Client: The target is the very-short-patch-repair endonuclease from Kaistia, and the binder is an antibody Fv.

Target sequence: MTGSRKSSSNKPVAPLLRQRSHELRQAMSEPEQIIWKHLRAHRFHGLGFRRQVPIAGCVVDFVCHERRLIVEIDGATHGADEAIRRDEARTRRLEAEGYRVVRYWNNDIMTNLDGVLLDLVGVLAQEWTE

Starting design: VH: DVQLQESGPSLVKPSQTLSLTCSVTGDSVASGAWSWIRKFPGNRLEYMGYVSDDGDDYYNPSLKSRISITRDTSKNQYYLDLNSVTTEDTATYYCANNALQYWGQGTLVTVSA VL: DIVLTQSPATLSVTPGNSVSLSCRASQSVSFILHWYQQKSHESPRLLIKFTSILESGIPSRFSGSGSGTDFTLSINSVETEDFGMYFCQQGFDDPLTFGGGTKLEIK

The two are predicted to dock like this:
């Protein structure tokens, strides 16, 4: 079984963004490492998650292509309207490519991992329908 | 419909290598993560490890120096090798996907002189 | 390693009655606790995943609850086909571990 470029859904990624994706996979934050421990190796519902993947001009924290689900770990204690608007615009770009985006705060991961994982299970238990 | 089937010897002598094959149908071994589990007499189950499509394989530390899990995507099979076995390795061996949803039927391996 | 302690070791029940099986973890496993049934000469069968999510094809008389260190598998109105071994398994930390099992048998 050989890897080959397939449909347009596997569009080439800009060289700089691809390089940055590789570099980010080498330096995951502690909250990202904690989540990855539970997503790796198809252990979460048997699903294949990938990390630090370029999609739609963004480098997303985690993606399951099979379920068209992106999981984002937000690093800031953002209360500012500008941060909210940036996240909404980013989500819109990713949704335009057919992905659903869920977001979790670093603090929630560090202090309420159970709640984060439970929410993610609930998201995956629902079939995403278009 | 994913199906897994173990095969290999039912009797192995101490100090030898126990080698088992898992044949997979209904899914590709080239993608995903594929594991081995064993059940000792007395109903104790032990997770042994997995081989993964991203190369980030895992072996239970209790077995790390003796265990190897590999795959052959052309045959759609993956394998367990357990070196230097003793009678304490007598168990029923199961292959399963790494989410442990689909299991093979199990094969009893007896380690005896 | 996270130790899962199942109780009771054996549970005798008359068909039609309801039962609960206990699984207690030596440290928190969050909700990442799964339940399997194994009948004689069969492989384990996943019943409940992530504490309370019923696997496809499993009768609704099975349910799961709990969190952290204490988990329960409940069978409402036990049927003769339900007799066998039941195992819990934690997926929270490596190595993944299983409980010692509860044998459900006819009273």
């Amino acid at each position: 079984m050989t890897g080959s470029r397939k449909s347009s859904s596997n569009k080439p990624v800009a060289p700089l963004l691809r390089q940055r994706s590789h570099e980010l996979r080498q330096a995951m934050s502690e909250p990202e490492q904690i989540i990855w421990k539970h997503l790796r190796a198809h252990r979460f519902h048997g699903l294949g998650f990938r990390r630090q993947v370029p999609i739609a001009g963004c480098v997303v924290d985690f993606v399951c292509h099979e379920r068209r689900l992106i999981v984002e770990i937000d690093g800031a204690t953002h209360g500012a309207d500008e941060a909210i608007r940036r996240d909404e615009a980013r989500t819109r770009r990713l949704e335009a490519e057919g992905y659903r985006v869920v977001r979790y705060w670093n603090n929630d991961i560090m202090t309420n991992l159970d709640g984060v994982l439970l929410d993610l299970v609930g998201v995956l238990a629902q079939e995403w329908t278009e | 419909d994913v199906q897994l089937q173990e095969s290999g010897p039912s009797l192995v002598k101490p100090s030898q290598t126990l080698s088992l094959t898992c044949s997979v149908t209904g899914d590709s071994v080239a993608s995903g993560a594929w594991s081995w589990i064993r059940k000792f007499p007395g109903n104790r189950l032990e997770y042994m490890g997995y081989v993964s499509d991203d190369g980030d394989d895992y072996y239970n530390p209790s077995l790390k120096s003796r265990i190897s899990i590999t795959r052959d995507t052309s045959k759609n099979q993956y394998y367990l090798d357990l070196n230097s076995v003793t009678t304490e390795d007598t168990a029923t061996y199961y292959c399963a996907n790494n989410a442990l949803q689909y299991w093979g039927q199990g094969t009893l391996v007896t380690v005896s002189a | 390693d996270i130790v899962l302690t199942q109780s009771p070791a054996t549970l005798s029940v008359t068909p039609g009655n309801s039962v609960s099986l206990s699984c207690r973890a030596s440290q928190s496993v969050s909700f990442i606790l799964h339940w399997y049934q194994q009948k004689s000469h069969e492989s384990p069968r996943l019943l409940i995943k992530f504490t309370s999510i019923l696997e496809s094809g499993i009768p609704s008389r099975f349910s799961g609850s709990g969190s952290g260190t204490d988990f329960t598998l409940s069978i409402n109105s036990v049927e003769t086909e339900d007799f066998g071994m039941y195992f819990c398994q934690q997926g929270f930390d490596d190595p993944l571990t299983f409980g010692g099992g509860t044998k459900l048998e006819i009273k």

Consultant: All the structures and binding effects discussed here are predicted by computation, not measured.

Client: Numbering each chain sequentially, the first trial is VH G32->S, in CDR-H1. What happens?

Consultant: The modelled interaction gets stronger. Glycine has no side chain and only grazes target H42, whereas serine packs against it. The backbone of neighbouring VH S31 also gains a hydrogen bond to H42, so a small side chain seems to help this loop settle around the histidine. The mutant becomes the working design.

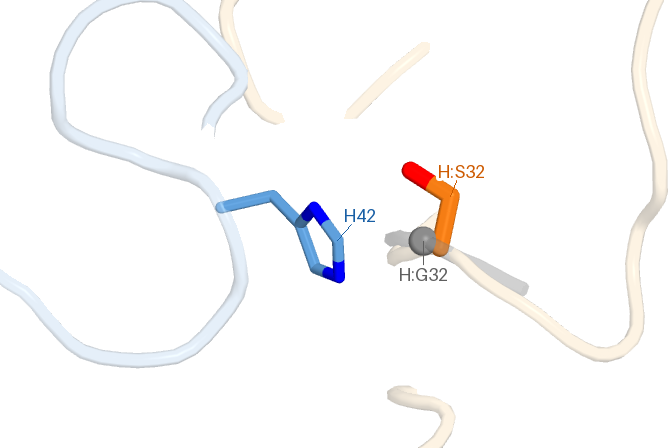
VH G32->S beside target H42, with the old side chain in gray, the new one in orange and target residues in blue. The close-ups each come from a single predicted structure, whose polar contacts are dashed; the discussion ignores those that don't recur across predictions.

Client: What about VL F50->Y, in CDR-L2?

Consultant: It performs about the same in silico. Both rings lie against target F44 and H45. Tyrosine adds a hydrogen bond to the backbone of target R43, and VL I32 gains contact with target H38. A hydroxyl gives up water to make such a bond, which may cancel the benefit. F50 stays.

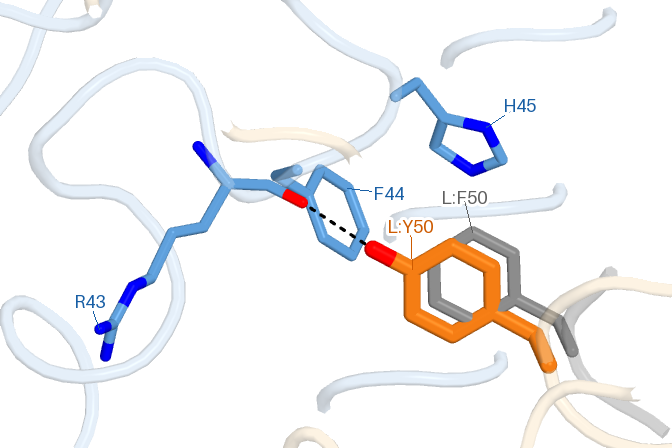
VL F50->Y with target R43, F44 and H45.

Client: How does VL S30->H, in CDR-L1, fare?

Consultant: Predicted stability is essentially unchanged. Histidine keeps serine's hydrogen bond to target D114 and adds packing on L113 and D114. Elsewhere, VH Y47 hydrogen-bonds to target R43, the VL F92 backbone does so to target K37, and VL I32 meets target H38. The contacts don't explain why these gains bring no advantage. The working design keeps serine.

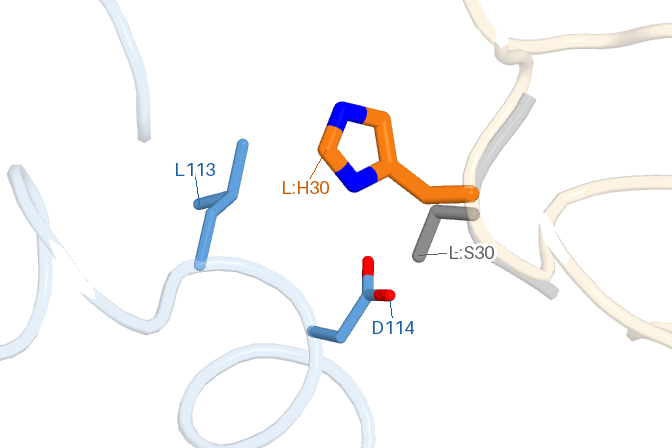
VL S30->H with target L113 and D114.

Client: And VH D56->E, in CDR-H2?

Consultant: The modelled interaction holds level. Aspartate forms a salt bridge with target R40. Glutamate, one carbon longer, pairs with target R51 instead and rests against W36. Swapping one arginine partner for another looks like an even trade, and D56 remains.

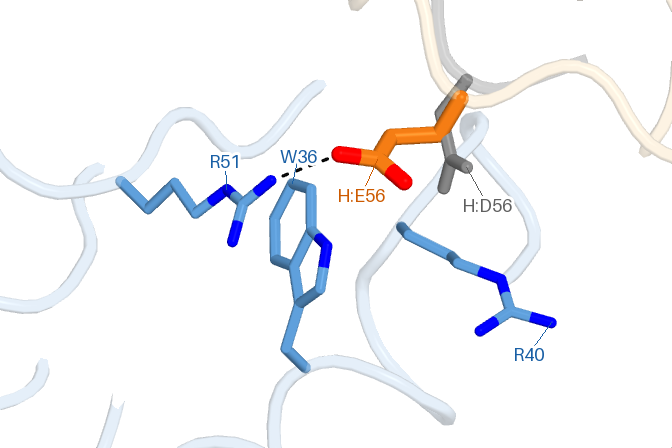
VH D56->E with target W36, R40 and R51.

Client: What does VH A33->I do in CDR-H1?

Consultant: It is predicted to destabilize the complex severely. Isoleucine touches target A41 and H42, as alanine does, but the binder shifts position. H42 loses its hydrogen bonds from VH D53 and the VH S31 backbone, along with its packing against VH S32. The likely reason is that the space fits a methyl group, and a branched side chain pushes its neighbours off the histidine. The mutation is dropped.

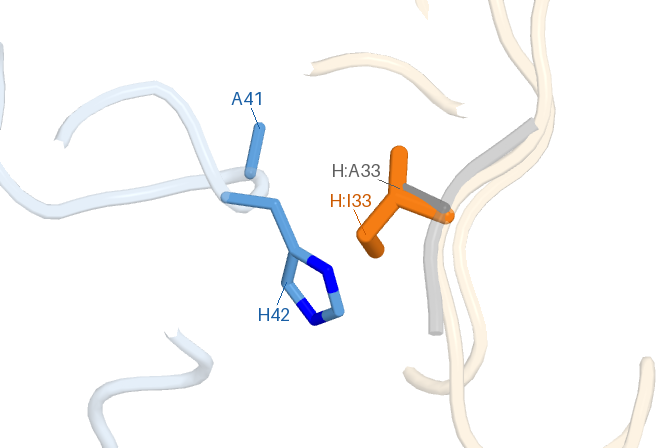
VH A33->I with target A41 and H42, the old binder overlaid on the new pose.

Client: What comes of VL I32->S, in CDR-L1?

Consultant: That mutant underperforms in silico. Isoleucine only brushes target H38 and L117, but serine makes no lasting contact with the target at all. VL L96 picks up contact with target R43, which isn't enough to compensate. The hydrophobic bulk of I32 may fill a gap or support its own loop, so even a light contact can matter. Isoleucine is retained.

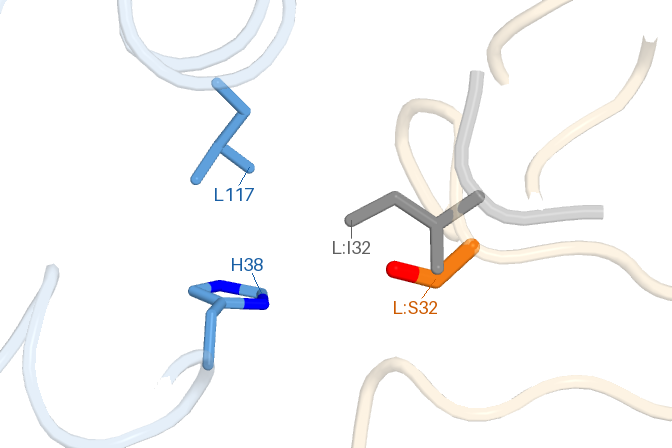
VL I32->S with target H38 and L117.

Client: Next door in that loop, how about VL F31->W?

Consultant: The modelled interaction gets weaker. Phenylalanine covers L117, L118 and V121, a hydrophobic patch on a target helix. Tryptophan covers them too and donates a hydrogen bond to the backbone of target D114, but the pose moves. VH D56 switches its salt bridge from target R40 to R51, and VH D53 gains one with target R50. The larger ring probably fits only by displacing the binder, at a cost the new bonds don't repay. It is not carried forward.

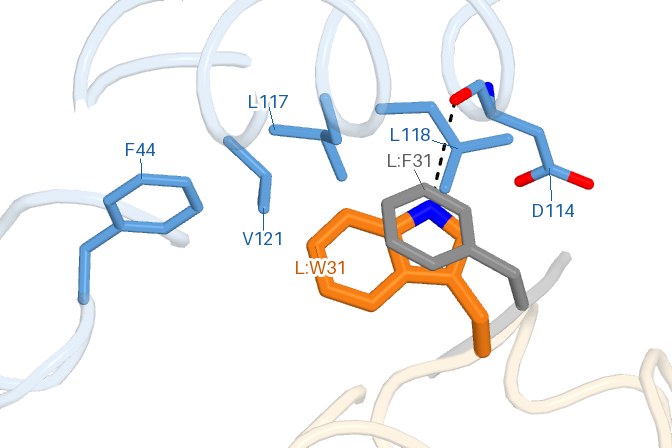
VL F31->W with target F44, D114, L117, L118 and V121.

Client: Back in CDR-H1, what is the result of VH A33->L?

Consultant: It underperforms by a wide margin in silico. Alanine sits against target A41 and H42, but with leucine no reliable bound arrangement emerges, so there are no new contacts to interpret. Leucine branches farther from the backbone than isoleucine does, and both fare badly, which suggests that size is the problem. A33 stays.

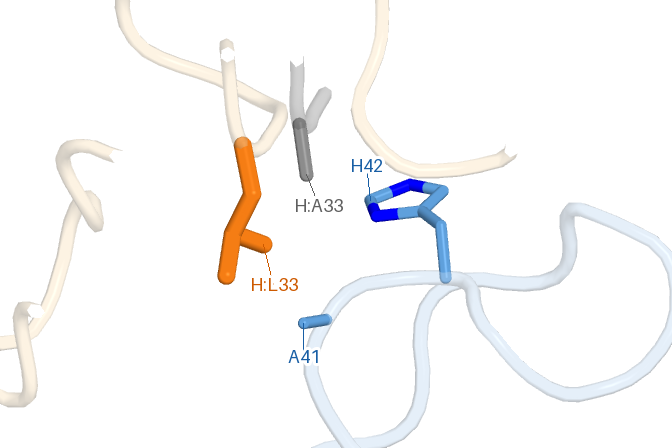
VH A33->L with target A41 and H42.

Client: Does VL F92->Y, in CDR-L3, change anything?

Consultant: The prediction hardly moves. Either ring packs against target H38, and the added hydroxyl finds no partner on the target. The aromatic ring they share appears to do the work, and the working design keeps phenylalanine.

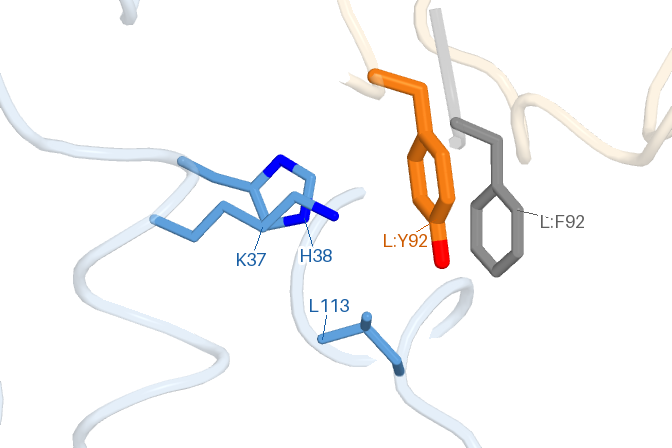
VL F92->Y with target K37, H38 and L113.

Client: Where does VH S32->Y, in CDR-H1, come out?

Consultant: About even with the working design in silico. Tyrosine keeps serine's contact with target H42 and reaches on to G46, packing against it and hydrogen-bonding to its backbone. In exchange, H42 loses its hydrogen bonds from VH S31 and D53 and its contact with VH A33. The longer reach seems to offset a looser hold on the histidine. Serine remains.

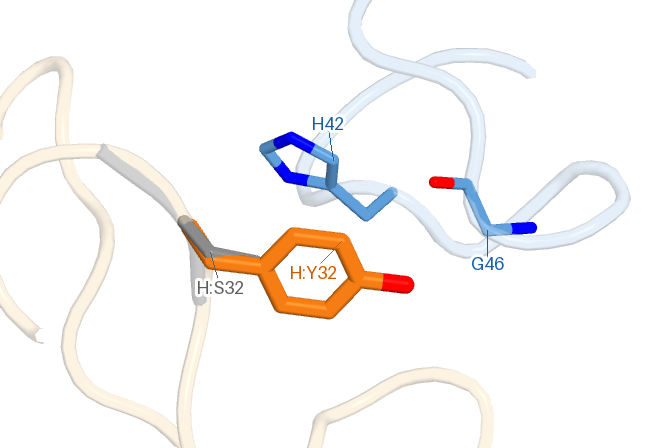
VH S32->Y with target H42 and G46, the old binder overlaid on the new pose.

Client: What happens with VH Y50->K, in CDR-H2?

Consultant: The modelled interaction gets much weaker. Tyrosine hydrogen-bonds to target R40 and packs on A41, while the lysine mutant yields no trustworthy pose. Losing the ring and bringing a positive charge near the target's arginines could both contribute, and this trial can't separate them. Y50 is kept.

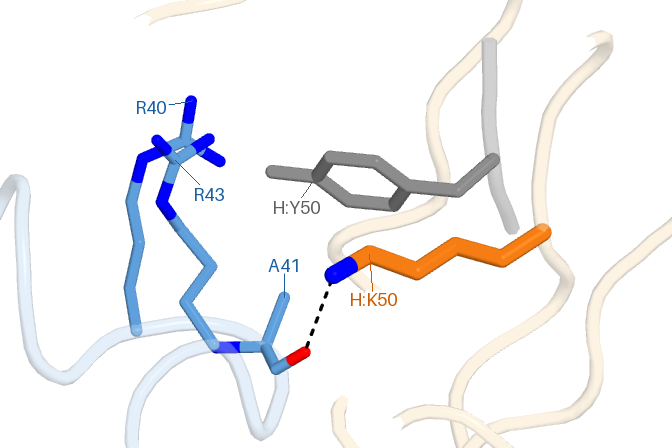
VH Y50->K with target R40, A41 and R43.

Client: And VH S52->W, in the same loop?

Consultant: It is predicted to leave the complex about as stable as before. Serine touches only target A41, whereas tryptophan spreads across W36, R40, A41 and H42. VH D53 gains a salt bridge to target R50 but gives up its hydrogen bond to H42, and VH A33 also loses contact with H42. The broader packing plausibly just pays for those losses. S52 stays.

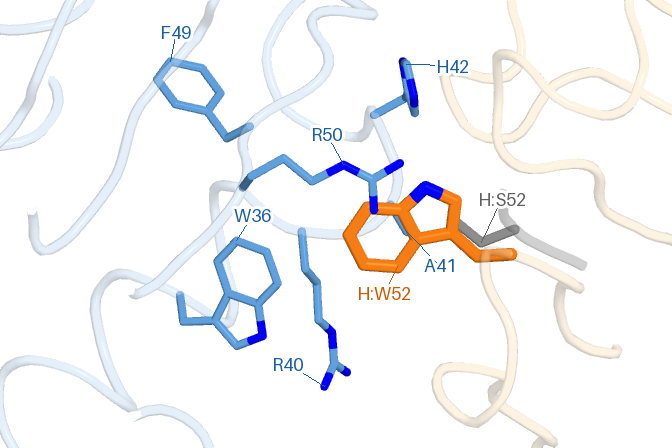
VH S52->W with target W36, R40, A41, H42, F49 and R50.

Client: How does VH S52->K compare with the working design?

Consultant: This mutation is predicted to destabilize the complex. Lysine, like serine, touches only target A41, and VL L96 gains contact with target R43. As with tryptophan, VH A33 and D53 let go of target H42, but here no broad packing makes up for it. The positive charge may also be unwelcome on this arginine-rich surface. Serine stays again.

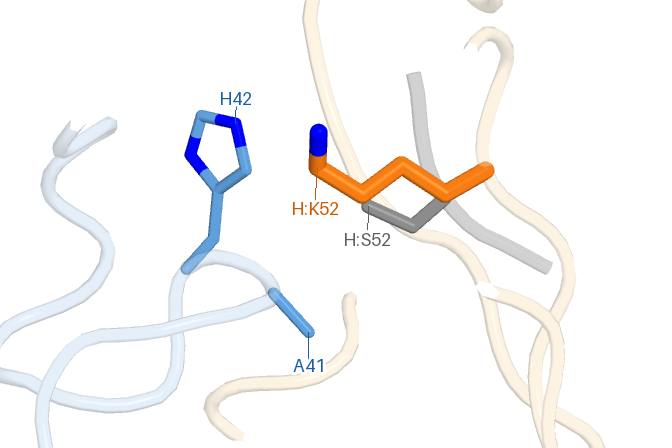
VH S52->K with target A41 and H42.

Client: What is the outcome for VL L96->F, in CDR-L3?

Consultant: It outperforms the working design in silico. Leucine has no consistent contact with the target, while phenylalanine reaches target R43 and packs on it. VH Y50 also gains a hydrogen bond to R43. Aromatic faces pair well with arginine, and the ring may hold it where the tyrosine can reach. F96 joins VH S32 in the working design.

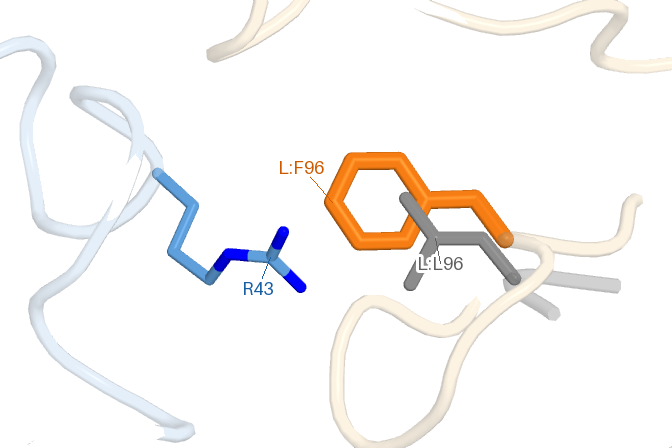
VL L96->F with target R43.

Client: What about VL F50->K, in CDR-L2?

Consultant: The modelled interaction weakens. Lysine preserves the contacts with target F44 and H45 and adds V121, and VL F31 gains contact with target D114. However, VH Y50 loses its hydrogen bonds to both target R40 and R43. Since tyrosine is tolerated at VL 50, a flat ring probably seats the binder better than a flexible, charged chain does. The working design keeps F50.

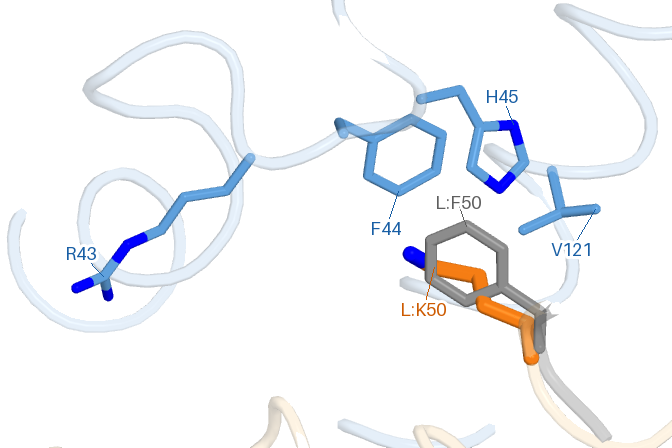
VL F50->K with target R43, F44, H45 and V121, the old binder overlaid on the new pose.

Client: How does VL F31->P, in CDR-L1, turn out?

Consultant: Proline is predicted to stabilize the complex. It keeps phenylalanine's contacts with target L117 and L118, gives up V121 and adds D114. VL F50 takes over the contact with V121, and VL F92 reaches target L113. Given that tryptophan does worse, a compact residue may let the surrounding loops sit closer to the helix, and proline could stiffen CDR-L1 too. The working design takes P31.

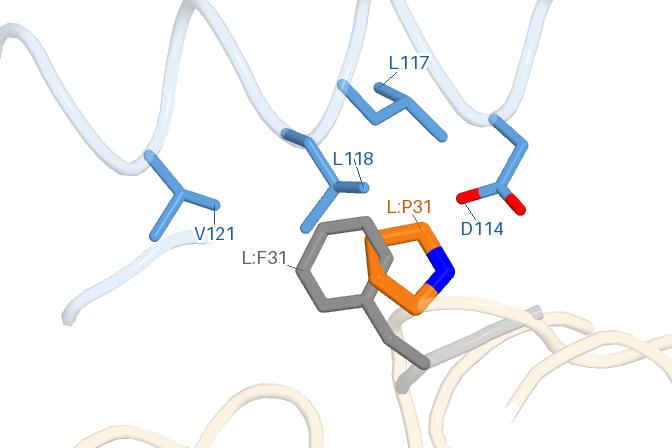
VL F31->P with target D114, L117, L118 and V121.

Client: And VL S30->T, right beside it?

Consultant: There is no appreciable difference in silico. Serine's hydrogen bond to target D114 gives way to threonine packing on D114 and L118. That bond therefore seems replaceable, and with histidine also neutral earlier, the position looks permissive. S30 remains.

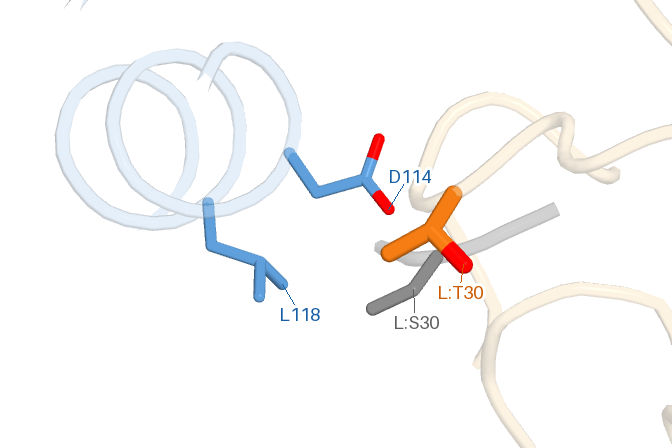
VL S30->T with target D114 and L118.

Client: Which design is best overall?

Consultant: The one carrying VH G32->S + VL L96->F + VL F31->P. Its modelled interaction is much stronger than the starting design's, and its interface is predicted with confidence.

Final design: VH: DVQLQESGPSLVKPSQTLSLTCSVTGDSVASSAWSWIRKFPGNRLEYMGYVSDDGDDYYNPSLKSRISITRDTSKNQYYLDLNSVTTEDTATYYCANNALQYWGQGTLVTVSA VL: DIVLTQSPATLSVTPGNSVSLSCRASQSVSPILHWYQQKSHESPRLLIKFTSILESGIPSRFSGSGSGTDFTLSINSVETEDFGMYFCQQGFDDPFTFGGGTKLEIK

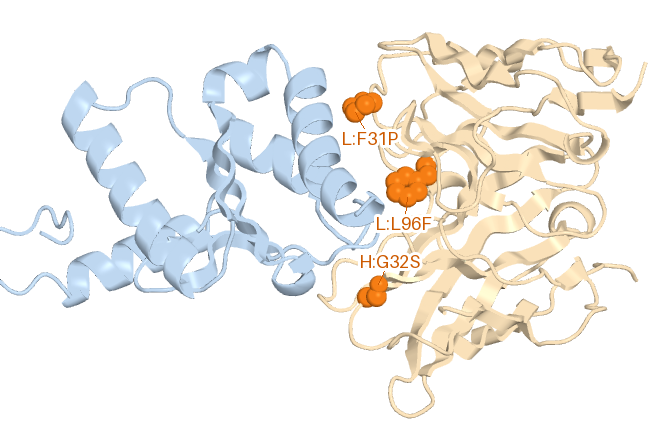
The whole final complex, with the target in pale blue, the binder in pale orange and the side chains that differ from the start as orange spheres.

Client: So what does this target want from a binder?

Consultant: The predictions favor a close fit around the target loop from R40 to H45. Target H42 is held by a small VH A33, by VH S32, which both packs and hydrogen-bonds in the final model, and by bonds from VH D53 and the VH S31 backbone. VH N98 hydrogen-bonds to the backbone of target A41.

The target's positive residues suit aromatic and acidic partners. VH Y50 bonds to R40 and R43, and VL F96 packs on R43. VH D56 pairs with R40, VL D94 with both arginines and VL D93 with K37, though of these acids only D56 is varied.

On the target helices and the nearby F44 and H45, the predictions favor nonpolar side chains of the right size: compact proline at VL 31, isoleucine at VL 32, and aromatic rings at VL 50 and 92.

They disfavor bulk at VH 33, tryptophan at VL 31, serine at VL 32, and lysine at VH 50, VH 52 or VL 50. Extra contacts alone are a poor guide, since they often bring no predicted gain, especially when they cost the hold on target H42 or move the binder.